The starting design was an 87-residue helical minibinder set against the strands and loops of a DUF5666 domain-containing protein from Haladaptatus.

Target sequence: MTLVQTLGDVELGERIRMTVDGDSTIEGEATPVDYDPEERLRVEIDGEEDSRVRRDVRADRKNGDWTTPKVRRYTPNQGDWAVRGVVTDVRIEER

Starting binder: RRFFDLFEALYERIKGRSPEEVIRVFKKYAPDVSDEDLADLVAILLEMGDPEKHDEVQDKATEWAAGVGMMGMEFYMLLEAVLEELQ

A model of the two together, with the target as the first chain:
């Protein structure tokens, strides 16, 4: 299964563990999951202490090919989403 | 795919109602959020009427929730509760 397919199968409230850029780890509960196999994937990862910060994983399908899933982080001061790295591995831990 | 379905379902429920009525329902479940902020959320949800804006709506709604200090799960539960009441 691809990274996208694995992330797309995540159920609300399951914990996921990801390797980012081959060396760092992000872990948290998936809360909203938006997966359209023909168009896009977005999975918001809960677990930030500051309720004003958001973190998600985003990938898009373009001309039949998926972009590599990227971790994004939003803070109100920046007014936009910042890419924090590329997902290189993913595991779903509490099925 | 729960979050997209929720945005689409909410849009279908609110598009034919007055904004005042919709804000009143949202206020029941988010009483600490100002009427002005709730009006902004309703305007964002109404953009779901344009399929080309669906990514934009998702980002705007998430940014809205962050701006009022509402956690992602709390925001999801708010939308779900309002959807249930408007059916």
């Amino acid at each position: 299964m691809t990274l996208v397919q694995t992330l797309g199968d995540v159920e609300l409230g399951e914990r996921i563990r990801m390797t980012v850029d081959g060396d760092s780890t992000i872990e948290g509960e998936a809360t909203p999951v938006d997966y359209d196999p023909e168009e896009r994937l977005r999975v918001e990862i809960d677990g930030e202490e500051d309720s004003r910060v958001r973190r998600d994983v985003r990938a898009d399908r373009k001309n039949g090919d998926w972009t590599t899933p990227k971790v994004r982080r939003y803070t109100p001061n920046q007014g936009d989403w910042a890419v924090r790295g590329v997902v290189t591995d993913v595991r779903i831990e509490e099925r | 795919r729960r979050f997209f379905d929720l945005f689409e379902a909410l849009y279908e429920r609110i598009k034919g109602r007055s904004p005042e009525e919709v804000i009143r329902v949202f206020k029941k479940y988010a009483p600490d959020v100002s009427d002005e902020d709730l009006a902004d959320l309703v305007a964002i949800l109404l953009e779901m009427g344009d399929p080309e804006k669906h990514d934009e709506v998702q980002d705007k709604a998430t940014e809205w929730a962050a701006g009022v200090g509402m956690m992602g799960m709390e925001f999801y539960m708010l939308l779900e509760a309002v959807l249930e009441e408007l059916q």

The binder's N-terminus lay along target P32 to D34. Helix 4 crossed an arginine-rich surface beside target Y74 and W81, the following loop met target S51 and R54, and helix 5 rested on target L12. All structures and binding effects here were computed, not measured. Each mutant was compared with the template, meaning the best design up to that point.

## Mutant 1

R1K with F3Y left predicted binding about level. Binder K1 only grazed target V33, where R1 had leaned on target D34. Y3 kept the phenylalanine's contacts and added packing against D34, for no net benefit.

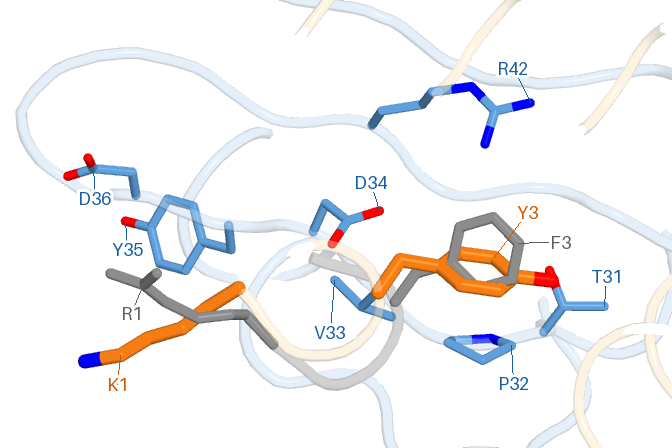
R1K and F3Y near target P32, V33 and D34, with old side chains gray, new ones orange and target residues blue. In every panel, a dashed line is a polar contact in that particular model; some don't hold up in repeat predictions, and the text doesn't count them.

## Mutant 2

Incorporating M70E and G72V sharply reduced predicted affinity. Binder M70 had made a backbone hydrogen bond to target R54, and G72 had skimmed target E44 and R54. The mutant could not be placed reliably, so charge repulsion and crowding are only possible explanations.

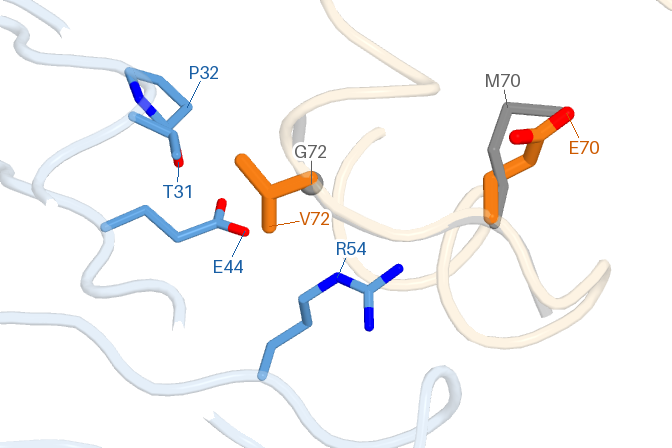
M70E and G72V laid onto the earlier pose, near target E44 and R54.

## Mutant 3

With M77R, modelled recognition of the target continued essentially unaltered. Neither side chain held a steady target contact from this helix 5 position, which probably explains the indifference.

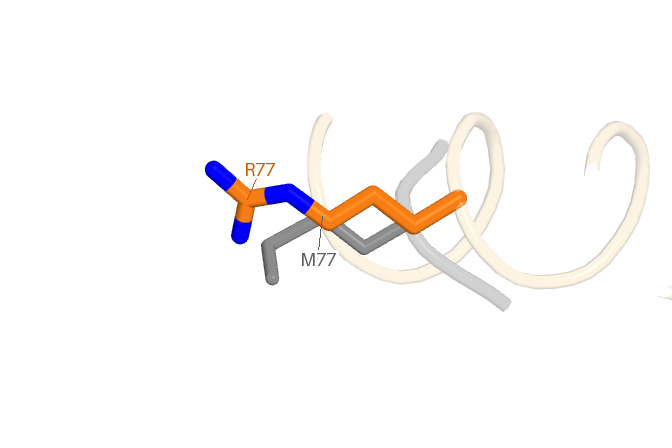
M77R, with no target residue close enough to draw.

## Mutant 4

In predicted binding, A66H with M70D was far inferior to the template. Binder A66 had nestled among target R52, R54 and Y74, and the mutant had no dependable pose. Histidine may have been too large, though an acid at binder position 70 was again a suspect.

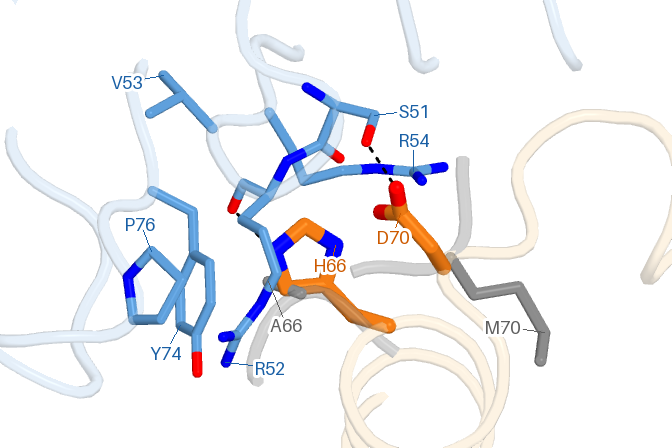
A66H and M70D near target R52, R54 and Y74.

## Mutant 5

T62S with M71R moved predicted binding upward. On helix 4, T62 had hydrogen-bonded to target R42 and touched R54 and W81; serine bonded to target E44 instead and stayed against W81.

In the loop, M71 had simply rested on target S51. Arginine added a salt bridge to target D46 and hydrogen bonds to the G47 and E48 backbone, a plausible match of a long cation to an acidic patch. Neither mutation was isolated, and both entered the template.

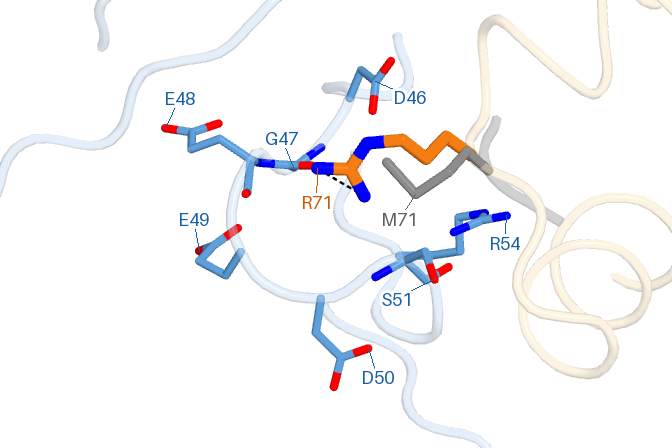
M71R beside target D46, G47, E48 and S51.

## Mutant 6

Introducing E63K and R71D lowered expected affinity. Binder E63 had contacted target Y74 and W81, while R71 had paired with target D46. No trustworthy pose emerged. Aspartate facing target D46 and E48 would probably be repelled, but either charge reversal could have contributed.

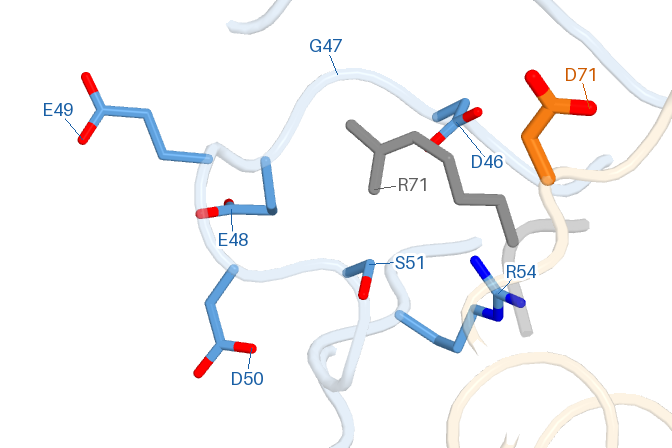
R71D beside target D46, E48 and S51.

## Mutant 7

Once S62N was made, computed recognition deteriorated. Asparagine lay against target R42, giving up serine's hydrogen bond to E44 and contact with W81. The salt bridge from binder D59 to target R42 also disappeared, suggesting that the larger amide disturbed the surrounding polar network.

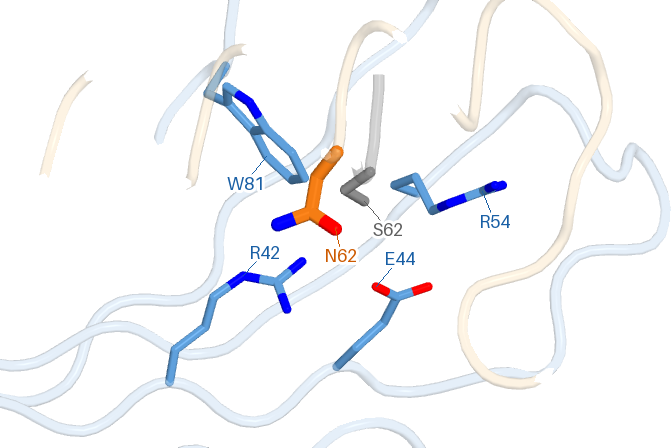
S62N among target R42, E44 and W81.

## Mutant 8

F3L with M70E was predicted to bind far less well than the template. Binder F3 had covered target T31 and P32, and the M70 backbone had held target R54. As with the earlier acids at position 70, no convincing pose was found, although leucine's share remained unknown.

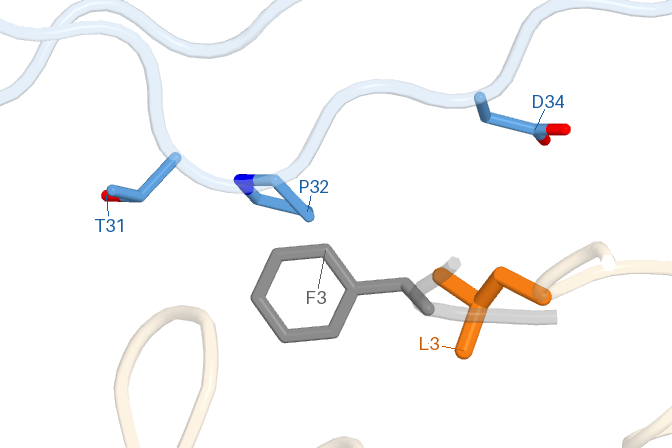
F3L near target T31, P32 and D34.

## Mutant 9

For E63M with G72P, the direction of predicted binding was upward. Methionine lost the hydrogen bond to target W81 but stayed against Y74 and W81, aromatic partners that suit a nonpolar chain. Proline settled onto target E44, D46 and R54, which glycine had hardly reached, and may also have stiffened the start of helix 5. Both were carried forward, with the credit unresolved.

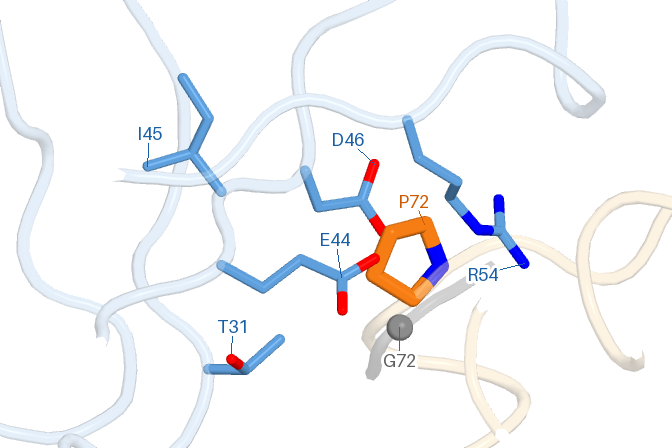
G72P near target E44, D46 and R54.

## Mutant 10

Incorporating A66I and Y76D cut modelled affinity severely. The complex could not be modelled with confidence. Isoleucine may have crowded alanine's niche at target R52, R54 and Y74, while aspartate replaced a helix 5 ring that had covered the nonpolar target residues L12 and P32.

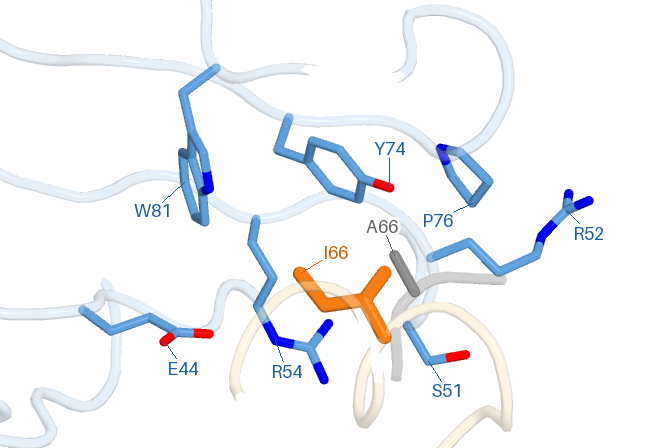
A66I among target R52, R54 and Y74.

## Mutant 11

With M63W, predicted recognition worsened. Tryptophan retained methionine's contacts with target Y74 and W81 and reached D80, but binder S62 came away from W81. The bulky ring may have gained its reach at the expense of its neighbour's fit.

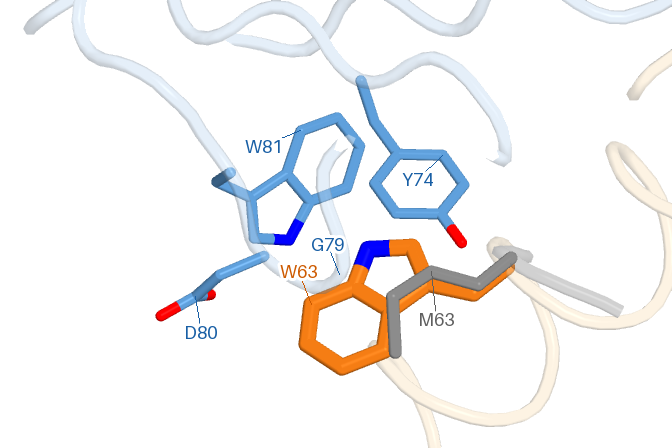
M63W beside target Y74, D80 and W81.

## Mutant 12

In computed binding, A66V with Y76F was inferior to the template. Valine kept alanine's contacts and added target P76, while phenylalanine kept target P32 but lost L12. The backbone hydrogen bond from binder G69 to target S51 also went. Either extra bulk or the missing hydroxyl could have shifted the fit.

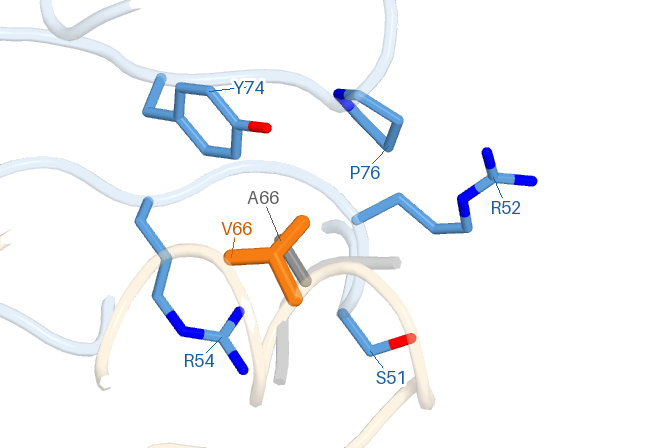
A66V near target R52, R54, Y74 and P76.

## Mutant 13

F3Q with A66Y sent predicted binding steeply downward. There was no reliable pose to inspect. Tyrosine plausibly overfilled alanine's space by target R52, R54 and Y74, though glutamine also removed a hydrophobic partner for target T31 and P32.

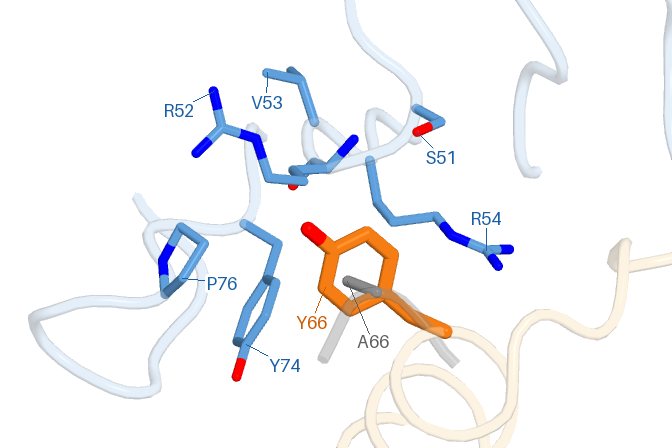
A66Y near target R52, R54 and Y74.

## Mutant 14

Introducing F3M raised predicted affinity, and it joined the template. Methionine preserved the packing against target P32 and the backbone hydrogen bond to D34, while dropping the T31 contact. The contacts alone did not explain the gain.

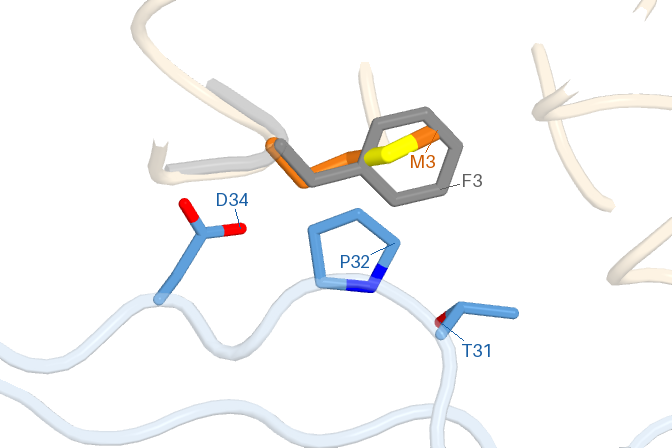
F3M beside target T31, P32 and D34.

## Mutant 15

When S62T and P72G were made, modelled recognition deteriorated greatly. Both restored starting residues. Threonine bonded to target R42 instead of E44, and binder D59 lost its salt bridge to R42. Glycine surrendered proline's close fit against target E44, D46 and R54. At least one of the replaced residues evidently mattered.

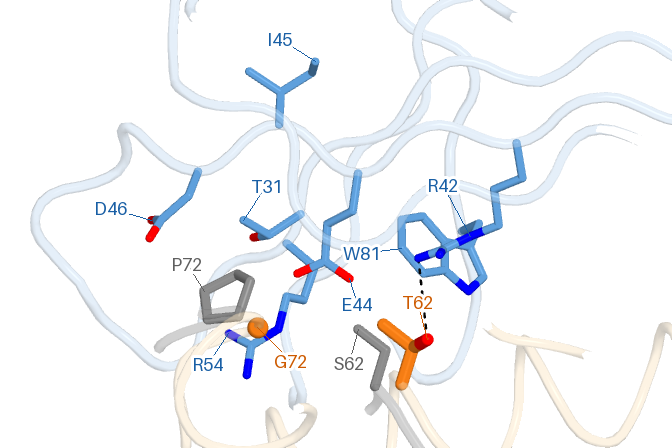
S62T and P72G among target R42, E44, D46 and R54.

## Mutant 16

In expected binding, D55N with G69A was on par with the template. Binder position 55 traded salt bridges with target R40 and R58 for a hydrogen bond to R40. Position 69 traded its backbone bond to target S51 for contact with R52. Either the old interactions were dispensable or the changes offset each other.

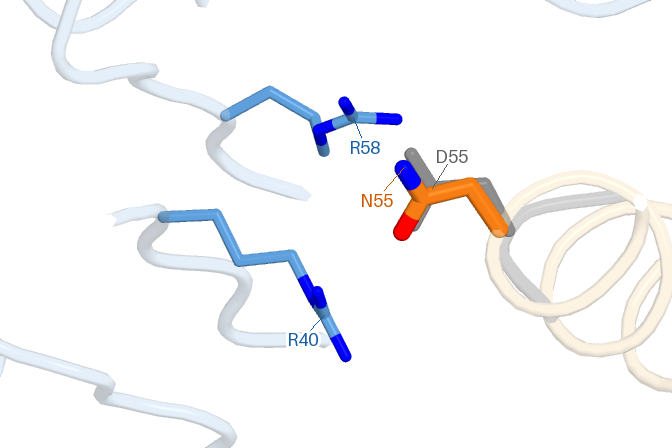
D55N beside target R40 and R58.

## Mutant 17

S62R with M73H brought a large fall in predicted binding. Arginine replaced serine's hydrogen bond with salt bridges to target E44 and D56, but sat close to the positive R42 and R72. Histidine gained contacts at target E29 and A30 while losing methionine's hold on L12. Repulsion and lost hydrophobic packing may have outweighed the new bonds.

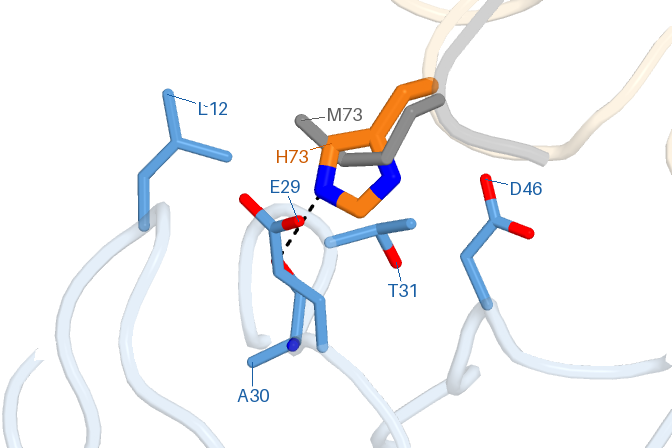
M73H near target L12, E29, T31 and D46.

## Mutant 18

Incorporating Q58A and P72G reduced computed affinity. Binder Q58 had only brushed the target, as did alanine. Glycine again lost proline's packing, and the neighbouring binder residues R71 and M73 each loosened their hold on target D46. That made P72G the likelier cause, without isolating it.

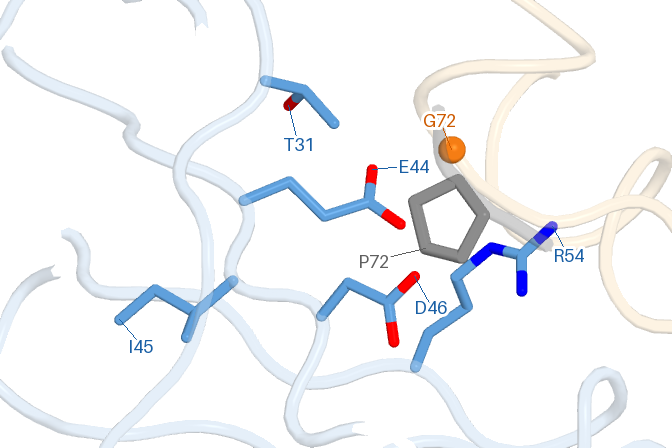
P72G near target E44, D46 and R54.

## Mutant 19

With F4Y, predicted recognition stayed much the same, and the template was retained. Both residues hydrogen-bonded to target D34 through the backbone, so the added hydroxyl apparently had little to offer.

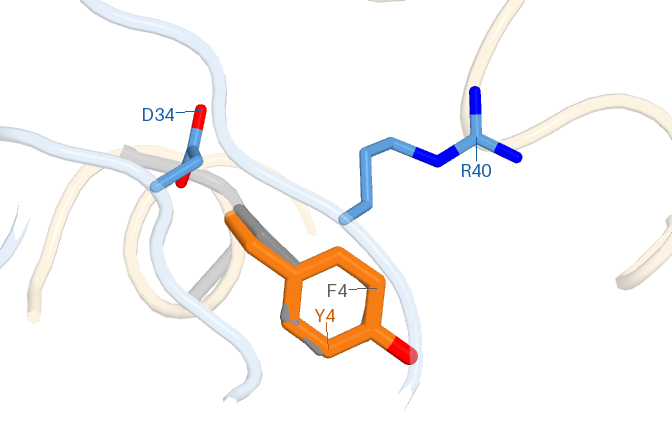
F4Y near target D34 and R40.

## The final design and what the target wants

The best design was mutant 14, carrying F3M, T62S, E63M, M71R and G72P. It was predicted to bind far better than the start, with a confidently modelled interface.

Final binder: RRMFDLFEALYERIKGRSPEEVIRVFKKYAPDVSDEDLADLVAILLEMGDPEKHDEVQDKASMWAAGVGMRPMEFYMLLEAVLEELQ

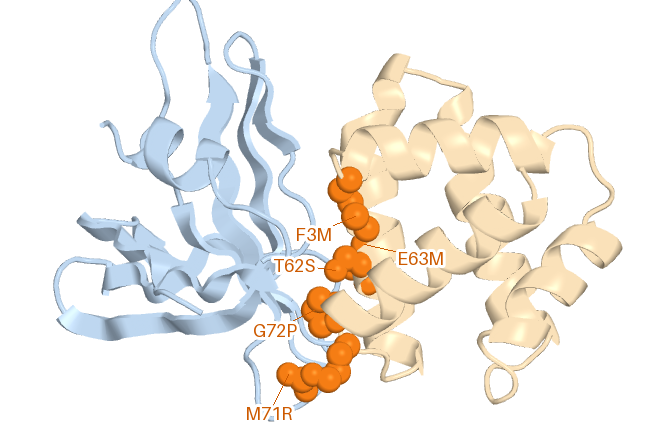
The final complex, with the target pale blue, the binder pale orange and side chains that differ from the start as orange spheres.

The predictions favored an interface carried by binder helix 4, the following loop and the start of helix 5. On helix 4, that meant D59 facing target R42 and R72, a small serine at 62 bonding to target E44, and methionine at 63 against target Y74 and W81. Alanine suited position 66, where every larger residue fared worse, though always alongside another mutation.

Further along, the favored combination was arginine at 71 for the acidic patch around target D46, proline at 72 for close packing, and M73 and Y76 covering target L12. At the N-terminus, binder positions 3 and 4 held target D34 through backbone hydrogen bonds, with methionine preferred at 3.

The clearest things to avoid were asparagine at 62 and tryptophan at 63, each of which lowered predicted binding alone. Paired mutations also argued against arginine at 62, glycine at 72, and acids at 70, 71 or 76. Because this surface mixes positive and negative residues closely, the predictions favored charges matched to their whole neighbourhood and compact side chains where the fit was already close.